# Shaping a nanobody against a DUF2023 domain-containing protein

This site on a bacterial DUF2023 domain-containing protein poses a problem of mixed chemistry. Its strands present aromatic and aliphatic side chains, while the neighbouring helices and loops carry glutamate, arginine and lysine. A binder must cover the nonpolar surface while leaving those charges solvated or suitably paired.

Target sequence: MELFKNLIYEYKKGMRDLALYTCESDLVEEFIIILEKMKIQYLFINLPKNKSNLFFGNPFCLEIVRRFSNKELSKLSPYEDFILGIMLGYSRNEQYHRVLSRI

Starting nanobody (VHH) sequence: QVQLQESGGGLVQAGDSLRLSCAASGRTVIPALMGWFRQAPGKEREFVAASATGSTIADSVKGRFTISRNNAKNTVYLQMNSLKPEDTAVYYCVAADLYRPEVSRSEEGFDYWGQGTQVTVSS

Numbering runs sequentially along each chain and follows no antibody scheme. All structures and binding effects are computational predictions, with no experimental measurement behind them.

In the starting design, CDR1 meets the target's Tyr42, Phe44, Asn46 and Lys71. CDR2 rests on the helix bearing target Glu29 and Glu36, and CDR3 spans the surface from target Lys39 to Arg66. Each variant is built on and compared with the current lead, initially this design.

## L98Y/Y99R

The L98Y/Y99R pair counts as a predicted loss for binding. In the lead's CDR3, Leu98 lies against target Leu43, Leu62 and Arg66, while Tyr99 contacts target Glu36 and Tyr42 and pairs with the latter's backbone. The variant adds bulk at one position and charge at the other, but it cannot be placed reliably, and their effects are inseparable.

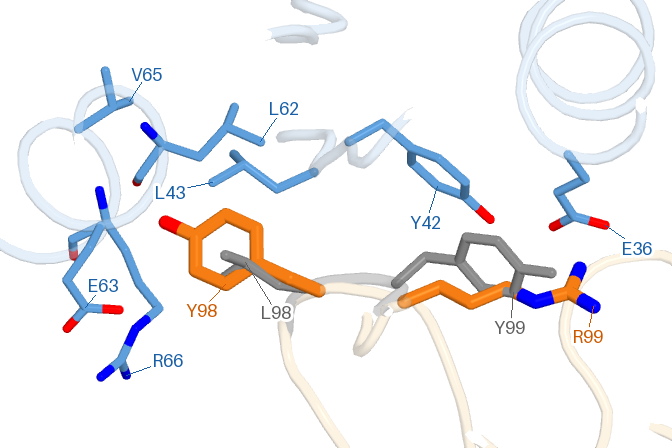
L98Y/Y99R overlaid on the earlier pose, with old side chains in gray, new ones in orange, and target residues including Glu36, Tyr42, Leu43 and Arg66 in blue. Here and below, any dashes link polar atoms that lie close in one sampled model; a bond that most other predictions lack is treated as absent in the text.

## L98F

L98F is predicted to make the nanobody a looser binder than the current lead. No dependable complex emerges. A plausible inference is that the space among target Leu43, Leu62 and Arg66 accommodates an aliphatic side chain better than a larger, rigid ring.

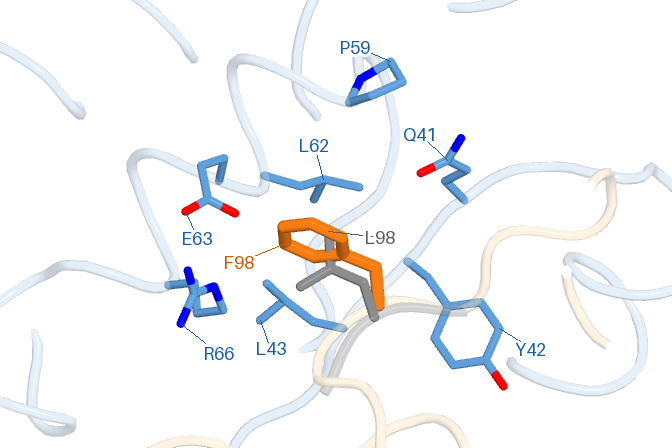
L98F beside target Leu43, Leu62 and Arg66.

## D97T

The computed effect of D97T is reduced engagement of the target. Asp97 in CDR3 forms a salt bridge with target Arg66, which neutral threonine cannot reproduce. Loss of that charge pair is a likely cause, although the variant's binding geometry is uncertain.

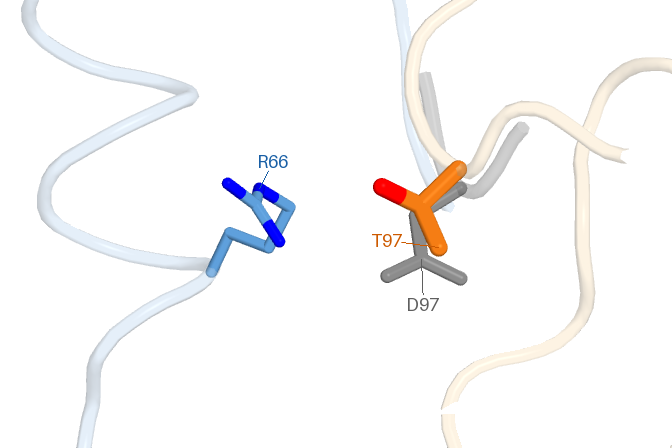
D97T beside target Arg66.

## T53V/T56Y

In the model, T53V/T56Y appears neutral for binding, so the lead stands. Thr53 in CDR2 touches target Glu29, Ile32, Ile33 and Glu36. Valine keeps the first three contacts and a backbone hydrogen bond to Glu36, but gives up the packing and hydroxyl bond to that glutamate. Binder position 56, previously without a steady partner, now hydrogen-bonds to Glu36 as tyrosine. The replacements may be individually unimportant or may cancel.

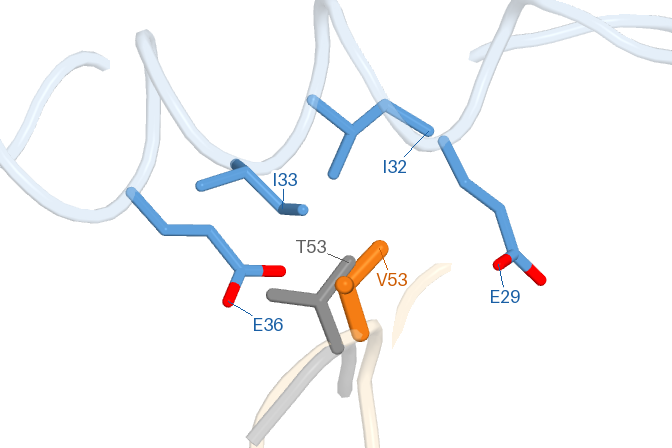
T53V, from the paired variant, with target Glu29, Ile32, Ile33 and Glu36.

## I30G/Y99S

Should the binder carry I30G/Y99S, its affinity is expected to fall. Ile30 in CDR1 covers target Phe44 and Asn46, and binder Tyr99 lies against target Glu36 and Tyr42. Both replacements remove packing surface, a reasonable explanation that cannot be checked without a trustworthy structure.

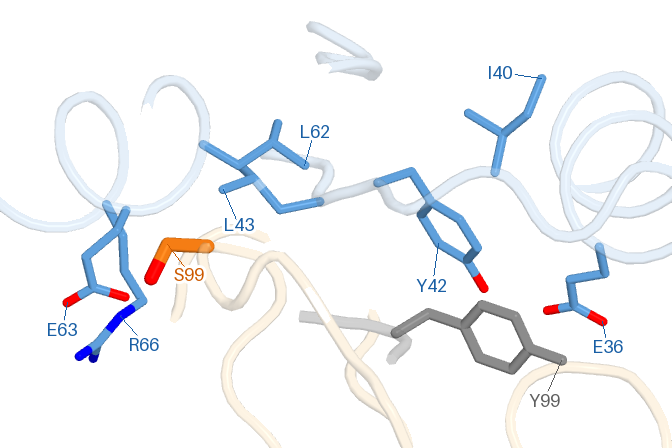
Y99S overlaid on the earlier pose, near target Glu36, Ile40 and Tyr42.

## A32L/R100L

A32L/R100L amounts to a setback for predicted binding. The small Ala32 of CDR1 sits against target Tyr42, and Arg100 of CDR3 against target Gln41. Leucine might crowd the first site or suit the polar second site poorly; the variant's placement is too uncertain to tell.

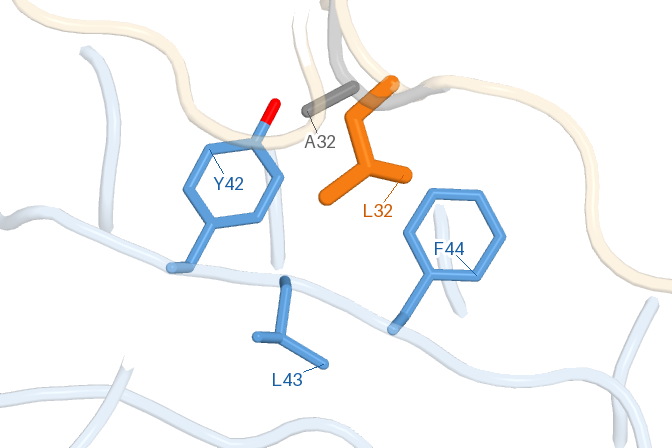
A32L overlaid on the earlier pose, near target Tyr42, Leu43 and Phe44.

## T53V

T53V alone is predicted to make a tighter binder, and this variant becomes the current lead. Binder Val53 again loses the hydroxyl bond to target Glu36 while retaining the backbone bond and its contacts with target Glu29, Ile32 and Ile33. Exchanging a hydroxyl for a methyl preserves shape and probably suits the two isoleucines better. By comparison, T56Y seems to have offset this benefit in the earlier pair, despite its hydrogen bond.

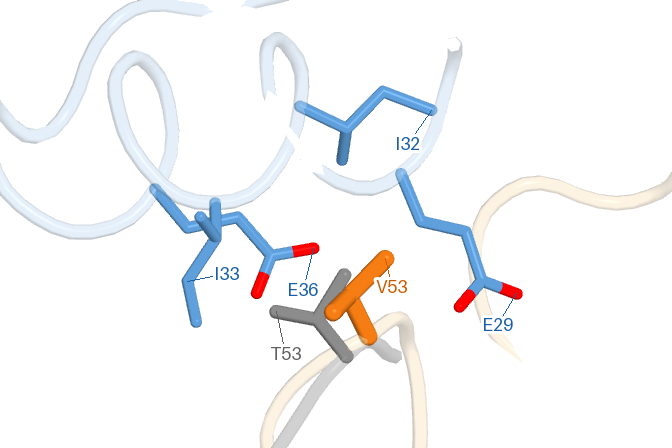
T53V against target Glu29, Ile32, Ile33 and Glu36.

## A32P

With A32P, modelled target engagement is greatly reduced. No reliable pose shows what becomes of the contact between binder Ala32 and target Tyr42. Proline restricts the backbone and removes an amide hydrogen, so it may distort CDR1 as well as crowd the site.

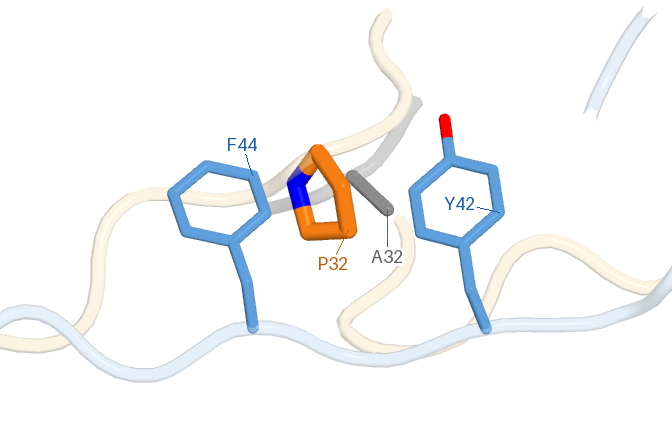
A32P near target Tyr42 and Phe44.

## P101I

According to the calculations, P101I severely compromises binding. Pro101 in CDR3 meets target Lys39 and Gln41 in the starting complex, whereas the variant has no well-defined placement. Here proline's rigidity may hold the loop in a useful shape that isoleucine cannot maintain.

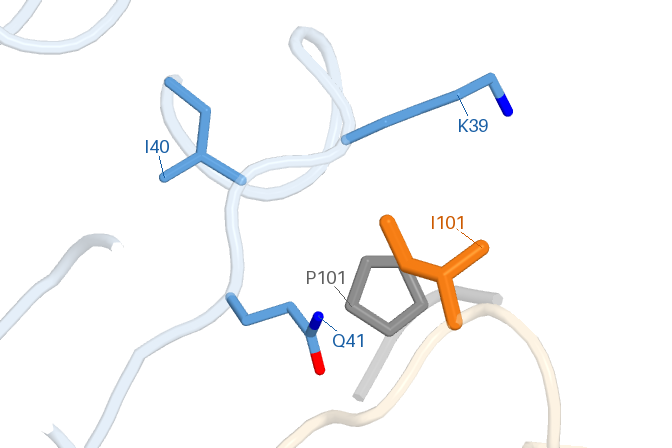
P101I near target Lys39, Ile40 and Gln41.

## D97E

If the binder carries D97E, its predicted affinity rises, and the replacement is kept. Glu97 preserves the packing and salt bridge with target Arg66. Elsewhere, binder Tyr99 gains contact with target Ile40, and binder Arg100 no longer lies near the like charge of Arg66. The extra methylene may let the charge pair form with a more comfortable CDR3 geometry.

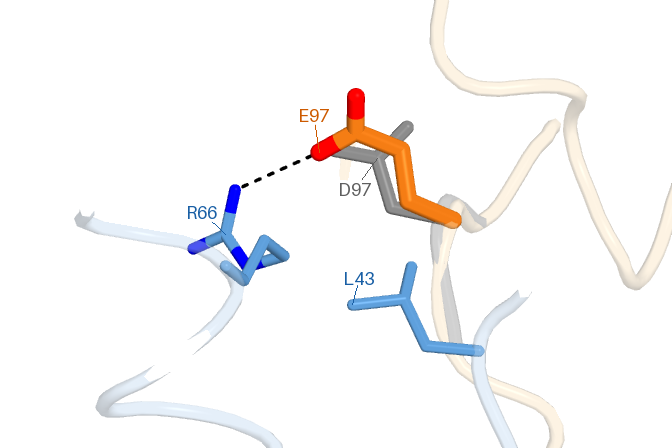
D97E with target Leu43 and Arg66.

## T28K/P101L

T28K/P101L registers as a large loss in computed binding. In the lead, binder Thr28 only grazes target Asn46 and Lys71, while binder Pro101 rests on target Lys39. The variant yields no credible complex. Removing the proline is suspect given P101I, but a new lysine near target Lys71 could also contribute.

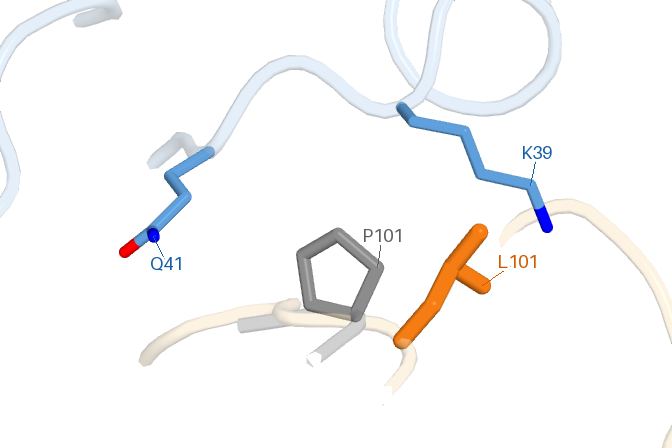
P101L overlaid on the earlier pose, near target Lys39 and Gln41.

## V29I/L98I

V29I/L98I is expected to tighten binding, and both replacements pass into the current lead. In CDR1, Ile29 touches target Ile45 and Lys71 as valine did. In CDR3, Ile98 reaches target Leu43 as well as Leu62 and Arg66, whereas leucine in the preceding lead meets only the latter two. Binder Arg100 gains a salt bridge with target Glu63, and binder Tyr99 leaves target Ile40. Branching nearer the backbone may fit position 98 better, though this pair alone cannot assign credit.

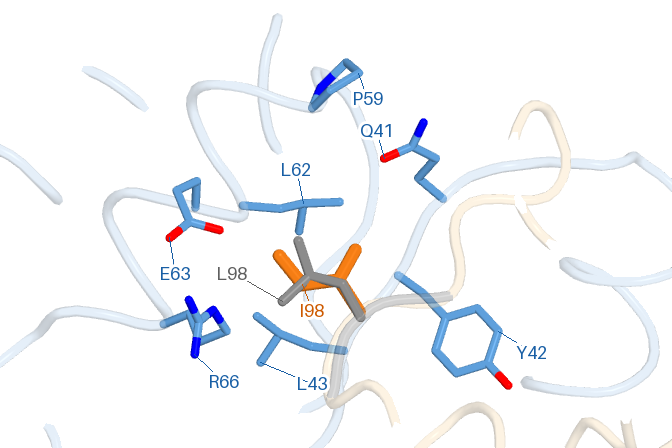
L98I among target Leu43, Leu62, Glu63 and Arg66.

## I98L

The predicted effect of the reversion I98L is weaker engagement. Because binder Ile29 remains, this comparison isolates a benefit of Ile98. Both isomers here touch target Leu43, Leu62 and Arg66, so their direct partners do not explain the difference. The bridge from binder Arg100 to target Glu63 disappears, however, suggesting that isoleucine helps position the surrounding loop.

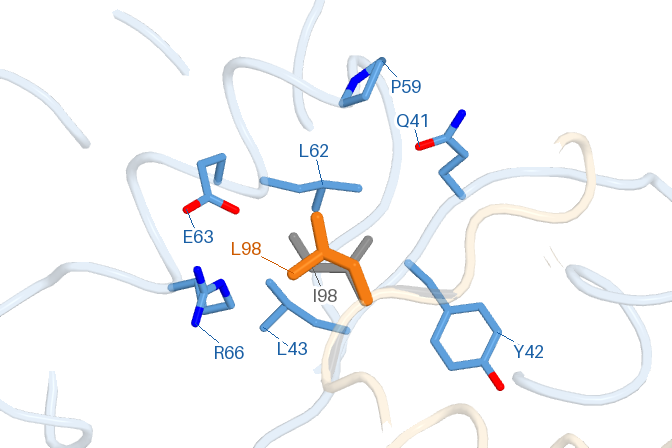
I98L among target Leu43, Leu62, Glu63 and Arg66.

## E97G/I98Y

In the predictions, E97G/I98Y appears to impair binding greatly. Glycine removes the binder's carboxylate partner for target Arg66, and tyrosine puts a ring where Ile98 meets target Leu43 and Leu62. The new contacts cannot be established, but the outcome agrees with those of D97T and L98F.

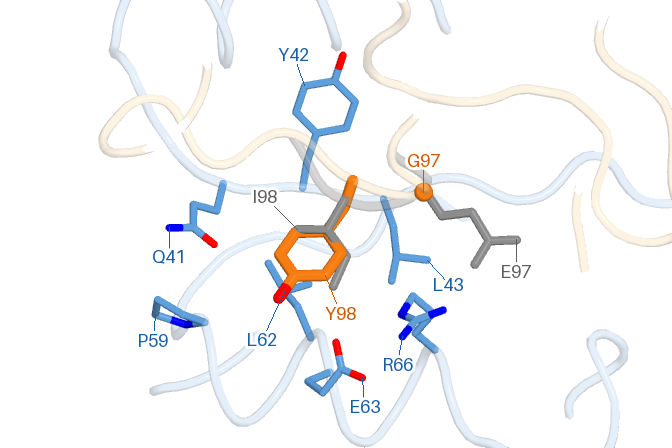
E97G/I98Y overlaid on the earlier pose, near target Leu43, Leu62 and Arg66.

## G54A/Y99G

Should the binder carry G54A/Y99G, its modelled affinity falls. In CDR2, Ala54 loses the backbone hydrogen bond that glycine makes to target Glu36. Binder Gly99 retains backbone pairing with target Tyr42 but lacks the ring's packing against that residue and Glu36. Binder Pro101 gains contacts, while CDR1 loses packing on target Phe44, Ile45 and Lys71. The interface seems to shift broadly, and neither replacement can be blamed alone.

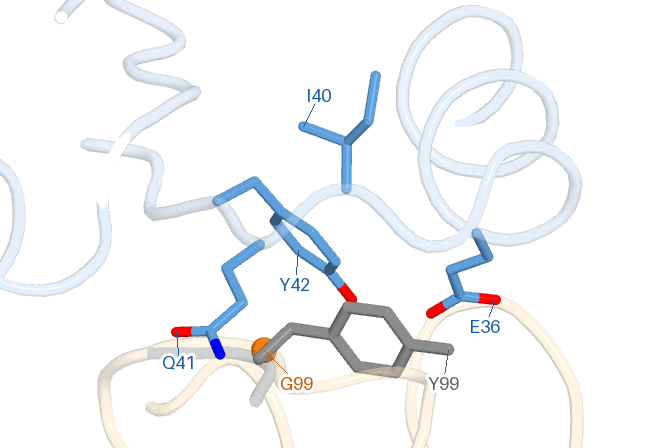
Y99G near target Glu36, Ile40, Gln41 and Tyr42.

## T28Y/D111G

T28Y/D111G counts as a gain for predicted binding and becomes the current lead. Where Thr28 of CDR1 only brushes the surface, Tyr28 lies against target Ile45, Asn70 and Lys71 and hydrogen-bonds to the backbone of target Phe68. In CDR3, Gly111 gives up aspartate's marginal contact with target Arg66.

The gain comes even though binder Arg27 approaches the like-charged Arg66, binder Ile29 leaves target Lys71, and binder Arg100 loses its bridge to target Glu63. Tyrosine's longer reach is an attractive explanation, but its effect is not separated from that of D111G.

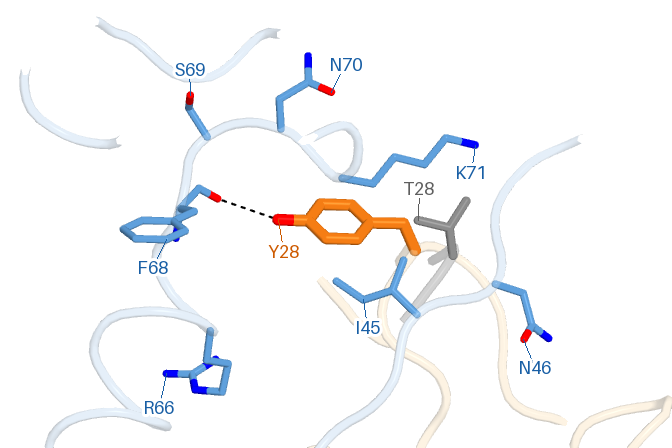
T28Y with target Ile45, Phe68, Asn70 and Lys71.

## Y99H/Y112R

Y99H/Y112R is predicted to make a far looser binder. His99 keeps tyrosine's contacts and adds hydrogen bonds to target Glu36 and Tyr42. At the end of CDR3, however, Arg112 replaces a hydrogen bond to target Arg66 with a nearby like charge. Backbone bonds from binder Ile30 to target Phe44, and from binder Val53 and Gly54 to target Glu36, also vanish. New packing by binder Pro101 and Glu102 evidently does not compensate.

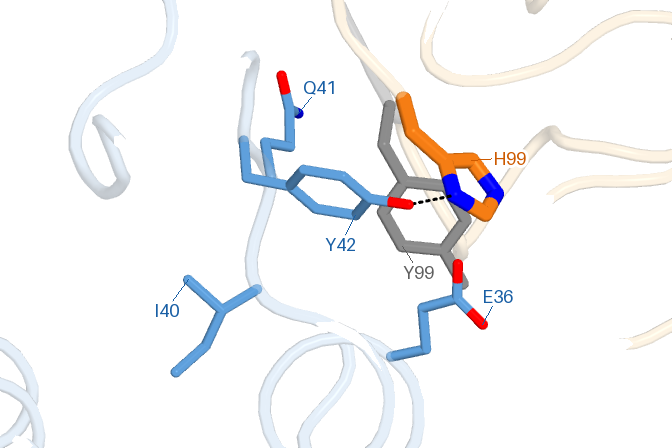
Y99H near target Glu36, Ile40, Gln41 and Tyr42.

## Y112R

The computed effect of Y112R alone is sharply reduced engagement. Binder Arg112 again sits near target Arg66, and the backbone bond between binder Ile30 and target Phe44 is again lost, along with one from binder Ser55 to target Glu36. Repulsion plausibly unsettles the wider interface. This replacement suffices for a large loss, leaving the effect of Y99H unresolved.

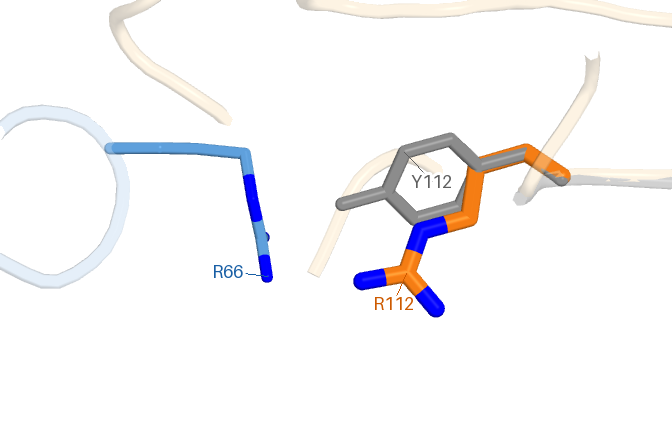
Y112R beside target Arg66.

## The final design

The best design overall carries T28Y/V29I/T53V/D97E/L98I/D111G. It is predicted to bind far better than the starting nanobody, and its interface is modelled with confidence.

Final sequence: QVQLQESGGGLVQAGDSLRLSCAASGRYIIPALMGWFRQAPGKEREFVAASAVGSTIADSVKGRFTISRNNAKNTVYLQMNSLKPEDTAVYYCVAAEIYRPEVSRSEEGFGYWGQGTQVTVSS

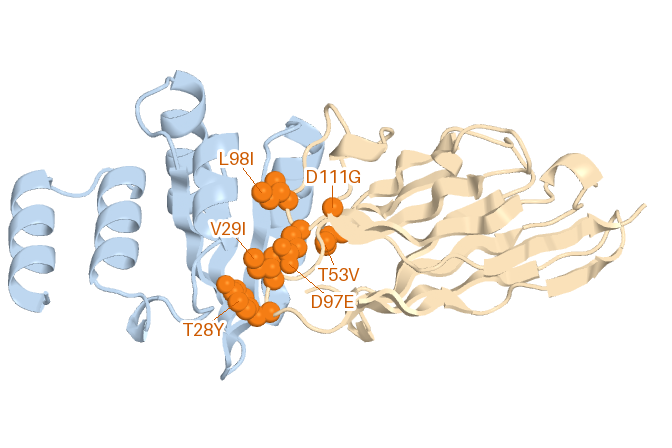
The final complex, with the target in pale blue, the binder in pale orange, and side chains that differ from the start as orange spheres.

## What this target wants from a binder

The predictions favor a CDR3 organized around target Arg66. Binder position 97 supplies an acid, with glutamate preferred to aspartate, and Tyr112 supplies a neutral hydrogen-bonding partner. At binder position 98, isoleucine is the best of the residues tried against target Leu43, Leu62 and Arg66. Binder Tyr99 pairs with the target strand at Tyr42, although its side chain is never varied alone.

In CDR2, the predictions favor compact, nonpolar Val53 against the target helix, with the backbone of binder residues 53 to 55 bonding to target Glu36. In CDR1, the favored design places Ile29 and Ile30 along the target strand, small Ala32 against target Tyr42, and Tyr28 beside the target loop from Phe68 to Lys71. Support for Tyr28, Ile29 and Gly111 comes only from paired replacements.

The changes to avoid in the binder are a positive charge at 112, loss of the acid at 97, an aromatic ring at 98, proline at 32 and a branched aliphatic residue in place of Pro101. Overall, the predictions favor modest adjustments of reach and shape that preserve the charge pairing and backbone hydrogen bonds.